Biochemist: The target is a DUF732 domain-containing protein from Pseudomonadota: MTLLRTSLLSTALLSAALSLSAHADSDAFKKLNYDDSRTALVLVELGGQCNVNAREQDDSWIQAALATNKGPISAATQALREDKPDKYMDALKHLQCPAQ

The starting antibody Fv is: VH: EVQLVESGGGLVQPGGSLRLSCAASGYTFSNSLMNWVRQAPGKGLEWVGMIDPSDGTTRYNQKFKDRFTISVDKSKNTLYLQMNSLRAEDTAVYYCARIDLDGPITPFDYWGQGTLVTVSS VL: DIQMTQSPSSLSASVGDRVTITCRASKTIYWFLAWYQQKPGKAPKLLIYSADSLQSGVPSRFSGSGSGTDFTLTISSLQPEDFATYYCQQDLFFSLTFGQGTKVEIK

Co-folded model of the target and the binder:
């Protein structure tokens, strides 16, 4: 499938945007581009499953989450681009909490 | 300075065909998702479909998938909508609209002026 | 499919009034909600993206709020040029879905 556009800048920008959410409004992730905003969404969902606030995690947690969940994150963002809500929910079920 | 200009609308008989064009300028065409949205007289907005100009991949509102085809000519920065087997209910103003993939605005930030398609006996 | 329901379908208000329009999504769309203004004979114009972010060039009397399923567009002091139809739209999924519109008429 060729619909998925992967941002090669994404890890540092995602980590910065989520970390800036320690500010009261938590709005920095809403300023991400099209694909990065959807990756940020999946990271927030992962945090919820892991009982952590992804917005308050450091860069090492974000990098571990992305590395551990490369397949499920790609599947989730692809499902959003394909308009497949059932595939999106299924991809979320395969998210794994990163090792600390 | 982003500009989207539709053309090709007009009067057509039921069963006929029509190709709409949308000339895009002022931005990098391949860094966008290009969309068609229509509006029947006195009615709301209805998404028709989209294309990613970088790889030609399309998505359609299922209502139109069998009759409408979206394509691009990257060398002309032009979006097309080929409409076949037209019906009276396809009478609408057709807009092209842009999603910028690079910036923070994820919905349609720019629209063309629209082109009217009238399907009438 | 995500259904977007706007309320009210129409309203009349006086210049200077505070106007509130609501939009409800049938499933969570998080913050992926846009508001458009459309005047007769014109293309829609983006007012708000990401639920509460004001598009460049849009007057500060417009504001958006909400997340998840319930969203609100507010015009703090209605002006004569705000007579228009307003649409909400989800952009989480590619099958982009619009609300049915809210027509705002000046008394």
């Amino acid at each position: 499938m060729t619909l998925l556009r992967t941002s090669l800048l994404s890890t540092a920008l995602l980590s910065a945007a989520l970390s800036l959410s320690a500010h009261a409004d938590s709005d920095a992730f809403k300023k991400l581009n099209y694909d990065d905003s959807r990756t940020a969404l999946v990271l927030v969902e992962l945090g919820g499953q892991c009982n952590v606030n992804a917005r308050e995690q450091d860069d090492s947690w974000i990098q571990a989450a992305l590395a551990t969940n490369k397949g499920p994150i790609s599947a989730a963002t692809q499902a959003l681009r394909e308009d497949k809500p059932d595939k999106y929910m299924d991809a979320l079920k395969h998210l794994q909490c990163p090792a600390q | 300075e982003v500009q989207l200009v539709e053309s090709g609308g007009g009067l057509v008989q039921p069963g006929g065909s029509l190709r709409l064009s949308c000339a895009a300028s002022g931005y990098t065409f391949s860094n966008s998702l290009m969309n068609w949205v229509r509006q029947a007289p006195g009615k709301g907005l209805e998404w028709v479909g989209m294309i990613d100009p970088s790889d030609g991949t399309t998505r359609y509102n299922q209502k139109f998938k069998d009759r409408f085809t979206i394509s691009v000519d990257k060398s002309k920065n032009t979006l097309y909508l080929q409409m076949n087997s037209l019906r009276a209910e396809d009478t609408a103003v057709y807009y092209c609209a842009r999603i910028d993939l690079d910036g923070p605005i994820t919905p349609f930030d720019y629209w063309g002026q629209g082109t009217l398609v009238t399907v009438s006996s | 499919d995500i259904q977007m329901t706007q309320s009210p379908s129409s309203l009349s208000a006086s210049v200077g009034d505070r106007v509130t329009i609501t939009c409800r999504a049938s499933k969570t769309i998080y913050w992926f909600l846009a508001w458009y203004q459309q005047k007769p004979g014109k293309a829609p114009k983006l007012l708000i993206y990401s639920a509460d972010s004001l598009q460049s060039g849009v007057p500060s009397r417009f504001s958006g709020s909400g997340s998840g399923t319930d969203f609100t567009l507010t015009i703090s002091s209605l002006q004569p040029e705000d007579f228009a139809t307003y649409y909400c739209q989800q952009d989480l999924f590619f099958s982009l879905t619009f609300g049915q519109g809210t027509k705002v008429e000046i008394k």

Structural biologist: Every structure and every effect on binding here is a computed prediction rather than a measurement.

Biochemist: Numbering each chain sequentially, what do light Y30Q and light Y49K do in the first round?

Structural biologist: They are predicted to diminish binding sharply. Light Y30, in CDR-L1, originally lies against target L41 and hydrogen-bonds to target E45, while light Y49, in the framework, hydrogen-bonds to target K31. The mutant cannot be placed reliably, so its contacts are unknown. Putting lysine near another lysine may cause repulsion. The starting design remains the parent sequence.

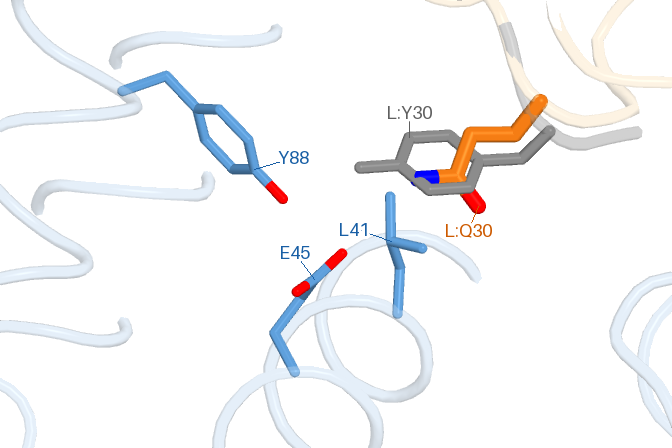
Light Y30Q is shown with the old side chain gray, the new one orange, and target L41, E45 and Y88 blue. Dashes in these pictures mark polar contacts in a single prediction; only those that persist from model to model count as bonds in the text.

Biochemist: What about heavy L33F with light F93V?

Structural biologist: The modelled interface improves, and both enter the parent sequence. Heavy 33, in CDR-H1, still meets target Y34, now offering an aromatic partner. In CDR-L3, the smaller light V93 keeps target D83 but gives up L80 and P85. Light L92 gains a backbone hydrogen bond to target R38, although heavy D52 loses its salt bridge to target R81. Either mutation could account for the gain.

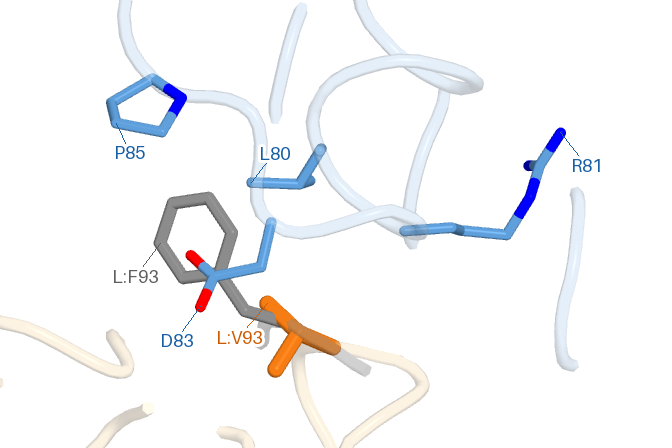
Light F93V is shown with target L80, R81, D83 and P85.

Biochemist: How does heavy F33P fare?

Structural biologist: Predicted affinity falls steeply, so the phenylalanine stays. No dependable pose emerges, but proline removes the ring that rests on target Y34 and restricts the backbone, which may distort CDR-H1.

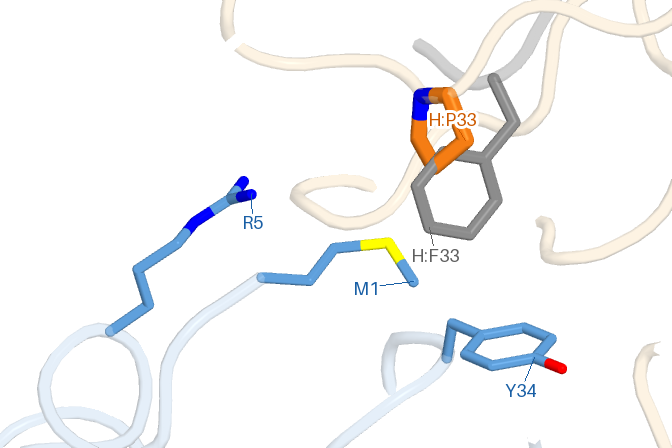
Heavy F33P appears with target M1, R5 and Y34.

Biochemist: And heavy F33W with light Y30M?

Structural biologist: That pair is predicted to destabilize the complex severely and is dropped. The new binding geometry is uncertain. Tryptophan may be too bulky beside target Y34, and methionine cannot reproduce the tyrosine's hydrogen bond to target E45, but their effects cannot be separated.

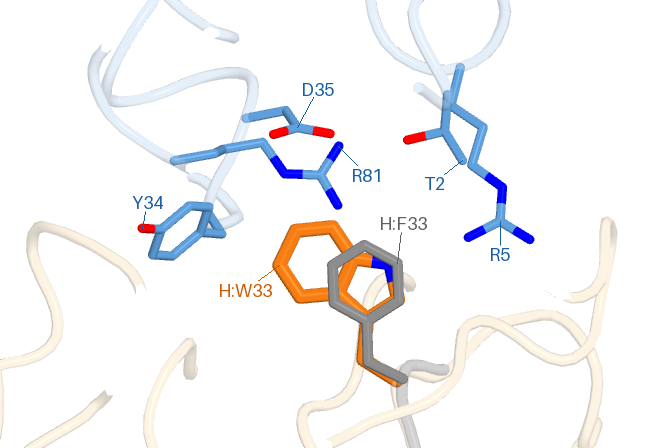
Heavy F33W is drawn with target residues including R5, Y34 and R81.

Biochemist: What happens with heavy I105D and light F94L?

Structural biologist: Predicted affinity rises, and both are carried forward. In CDR-H3, heavy I105 has no consistent partner, whereas the aspartate forms a salt bridge with target R38, rests against Y34 and makes a backbone-to-backbone hydrogen bond with L32. Light L94, in CDR-L3, keeps target Y34 and R81 but loses the E82 contact and a backbone bond to R81. Heavy R59 now hydrogen-bonds to the backbone of target R81 and E82. Pairing an acid with the arginine is a plausible reason, though the mutations arrive together.

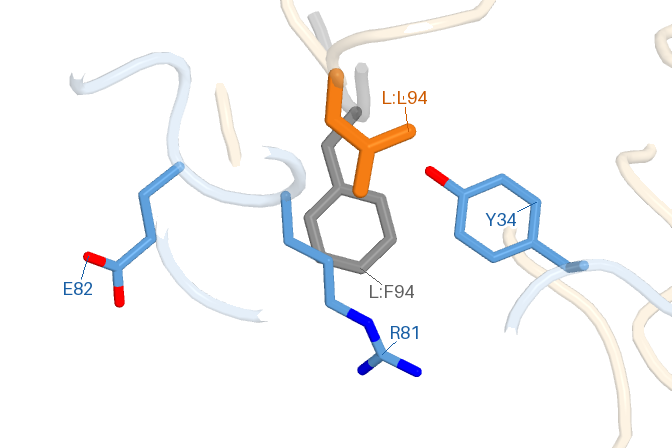
Light F94L is shown with target Y34, R81 and E82.

Biochemist: What comes of heavy G103A with light D91N?

Structural biologist: The modelled interface deteriorates, and neither is kept. Heavy 103, in CDR-H3, only grazes target L32, N33 and Y34 with either residue. Light N91, in CDR-L3, retains the backbone hydrogen bond to target R38 but, being neutral, loses the salt bridge. That lost charge seems the likelier cause.

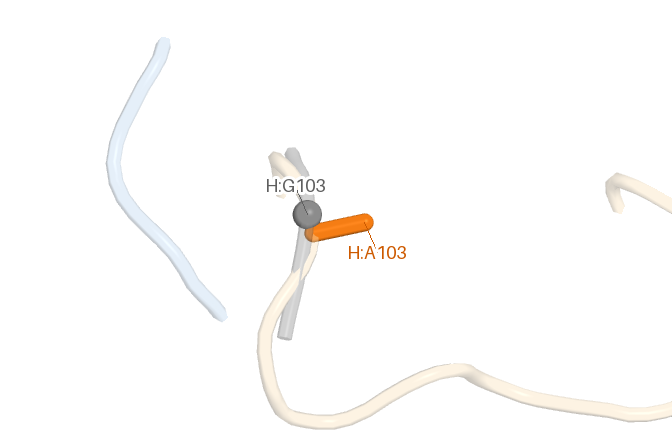
Heavy G103A is shown, with no target residue near enough to draw.

Biochemist: How about heavy D100W with light Y30N?

Structural biologist: Predicted binding is essentially unchanged, and the parent sequence stands. Heavy 100, in CDR-H3, goes from brushing target Y34 to having no lasting contact. Light N30 still lies against target L41 but lacks the hydrogen bond to E45. That bond therefore looks dispensable, unless the two mutations offset each other.

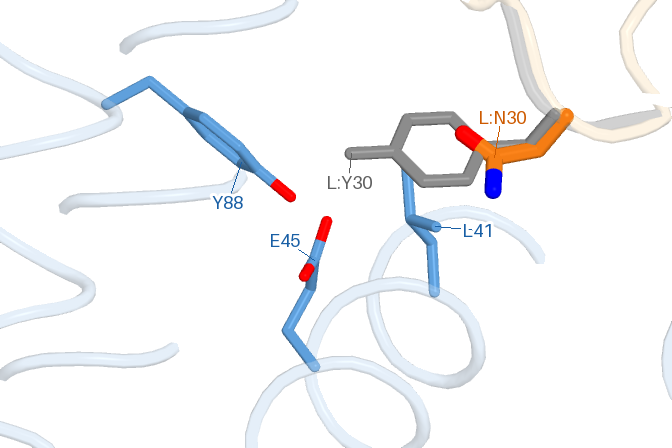
Light Y30N appears with target L41, E45 and Y88.

Biochemist: What if heavy F33L and light L94F restore those two starting residues?

Structural biologist: They are predicted to diminish binding greatly, so both are discarded. Heavy L33 still touches target Y34, but light F94 loses it and holds only target R81. The antibody shifts, breaking the salt bridge from light D52 to target K30 and the bond from heavy R59 to target R81. The fit around target Y34 may help set the whole orientation.

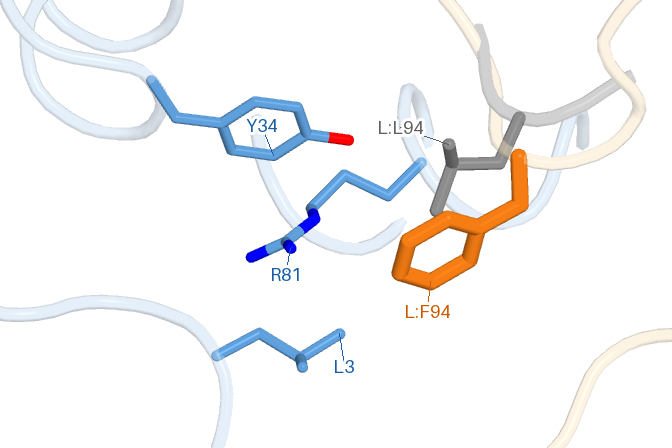
Light L94F is drawn with target L3, Y34 and R81.

Biochemist: What do light Y49W and light D52Q do?

Structural biologist: The modelled interface deteriorates badly, and the parent sequence is retained. Glutamine at light 52, in CDR-L2, forfeits the salt bridge to target K30. Light 49 goes from skimming target K30 to pressing on Y34 in a shifted pose. Heavy F33 loses target Y34, and heavy D105 ends up near the like charge of target D36. Either the added bulk or the missing charge could drive this rearrangement.

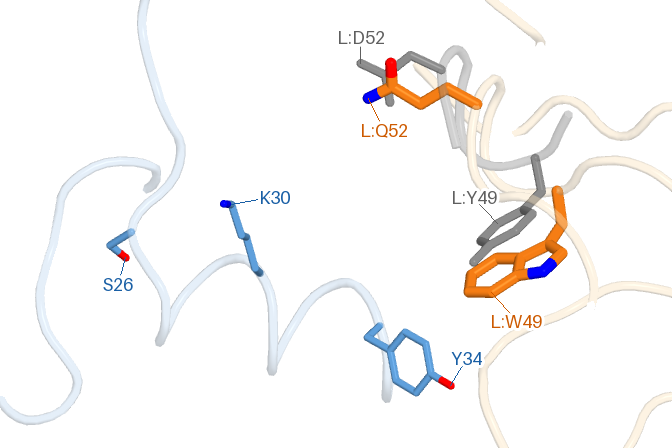
Light D52Q and Y49W are shown with target S26, K30 and Y34.

Biochemist: And heavy S54F?

Structural biologist: Predicted affinity holds about level, so serine stays. This CDR-H2 position exchanges a hydrogen bond to target R5 for packing against the same arginine, apparently an even trade.

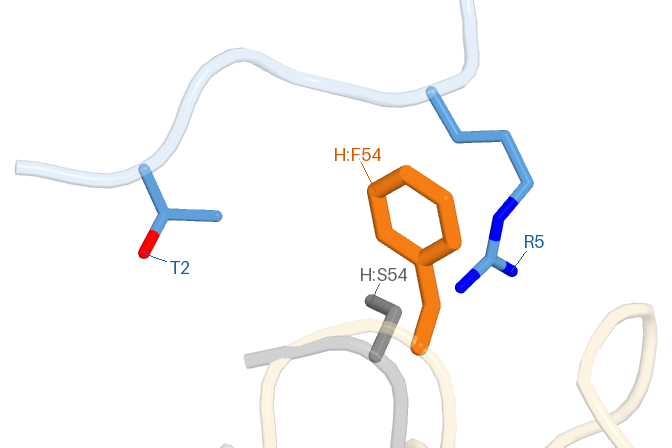
Heavy S54F appears with target T2 and R5.

Biochemist: How does the round with heavy D105Q and light L94W turn out?

Structural biologist: It is predicted to destabilize the complex strongly, and neither mutation is adopted. Heavy Q105 preserves the backbone bond to target L32 but cannot form the salt bridge to R38, and light D91 loses its bridge to that arginine too. Light W94 engages target R81 but leaves Y34. Both losses plausibly contribute.

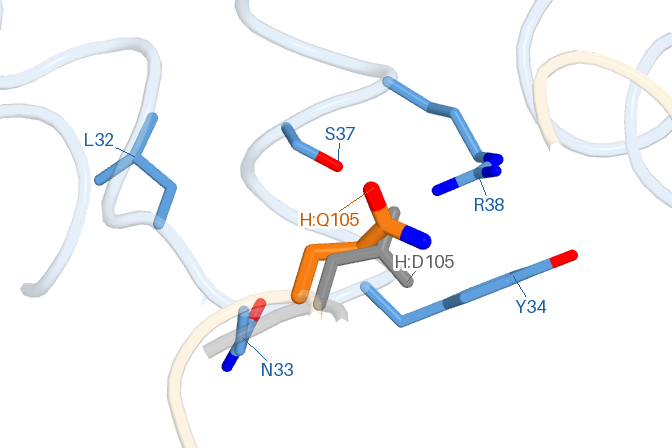
Heavy D105Q is drawn with target L32, N33, Y34, S37 and R38.

Biochemist: What about heavy D55Q with light L94V?

Structural biologist: Predicted affinity falls, and the pair is set aside. Heavy 55, in CDR-H2, makes only glancing contacts, with target M1 and T2 before and R81 after. Light V94 keeps target R81 but seems too short to reach Y34. Heavy R59 gains a salt bridge to target D83 while losing its bond to the R81 backbone, so an added charge pair guarantees nothing.

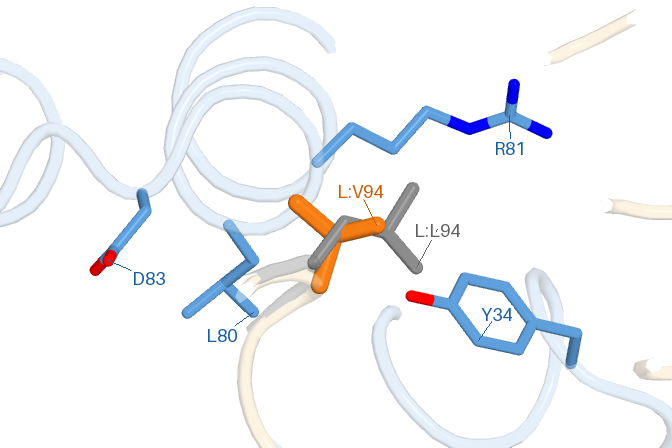
Light L94V is shown with target Y34, L80, R81 and D83.

Biochemist: What does light S53Q do?

Structural biologist: It is predicted to boost binding and joins the parent sequence. Serine at this CDR-L2 position hardly reaches target K30. Glutamine lies along target K30 and K31 and hydrogen-bonds to D27. As the only mutation, it earns the credit, probably because its longer, neutral side chain reaches a patch of mixed charge without being repelled.

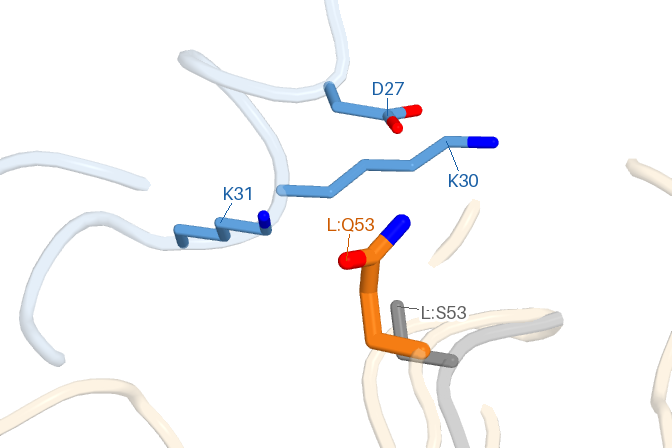
Light S53Q appears with target D27, K30 and K31.

Biochemist: And heavy F33S with light L92Q?

Structural biologist: A large drop in affinity is predicted, so neither stays. Heavy S33 loses target Y34, as does heavy I99. In CDR-L3, light L92 sits against target L80, which the glutamine merely brushes. Both mutations replace hydrophobic side chains with polar ones, probably weakening the packing.

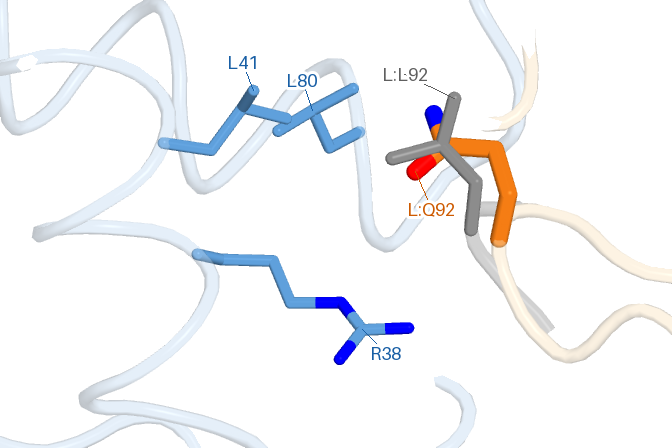
Light L92Q is drawn with target R38, L41 and L80.

Biochemist: How does light F32W fare?

Structural biologist: It is predicted to diminish binding and is not kept. The tryptophan, in CDR-L1, maintains contact with target S37, R38 and L41 and adds a hydrogen bond to S37, so local contacts do not explain the result. Farther away, heavy R59 loses its bonds to the backbone of target R81 and E82 as other polar contacts form, suggesting that the larger ring nudges the whole interface.

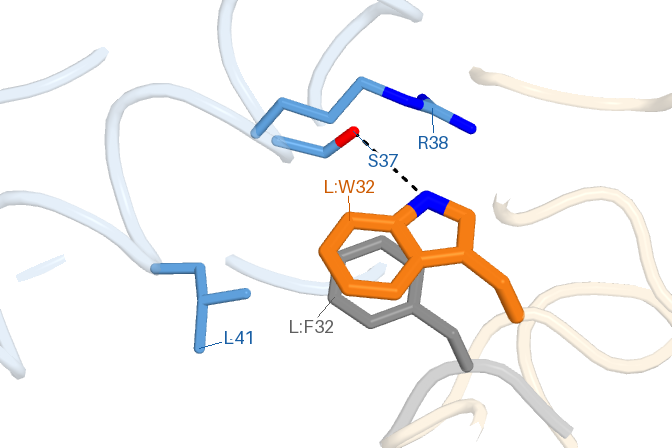
Light F32W is shown with target S37, R38 and L41.

Biochemist: Which design is best overall?

Structural biologist: The one carrying heavy L33F and I105D with light S53Q, F93V and F94L. Its interface is confidently modelled, and its predicted binding is far better than at the start. Its sequence is: VH: EVQLVESGGGLVQPGGSLRLSCAASGYTFSNSFMNWVRQAPGKGLEWVGMIDPSDGTTRYNQKFKDRFTISVDKSKNTLYLQMNSLRAEDTAVYYCARIDLDGPDTPFDYWGQGTLVTVSS VL: DIQMTQSPSSLSASVGDRVTITCRASKTIYWFLAWYQQKPGKAPKLLIYSADQLQSGVPSRFSGSGSGTDFTLTISSLQPEDFATYYCQQDLVLSLTFGQGTKVEIK

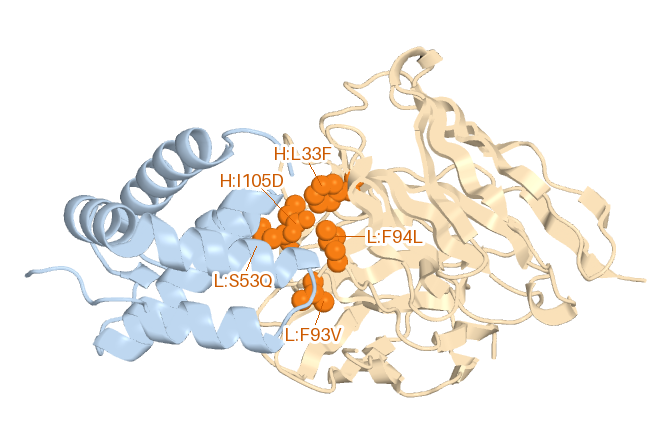
The final complex shows the target pale blue, the antibody pale orange, and side chains that differ from the start as orange spheres.

Biochemist: So what does this target want from a binder?

Structural biologist: The predictions favor a fitted hydrophobic surround for target Y34, with phenylalanine at heavy 33 and leucine at light 94, alongside heavy I99 and L101. They favor aspartates at heavy 105 and light 91 for target R38, and at light 52 for target K30, with glutamine at light 53 reaching target D27. Light F32 covers target S37 to L41, light L92 and V93 meet target L80, and heavy R59 holds the backbone of target R81 and E82.

They disfavor neutralizing those acids, enlarging light 32, resizing light 94, making light 92 polar, or putting proline, serine or tryptophan at heavy 33. Most of these cautions come from paired mutations, so they are firmest for proline at heavy 33 and tryptophan at light 32.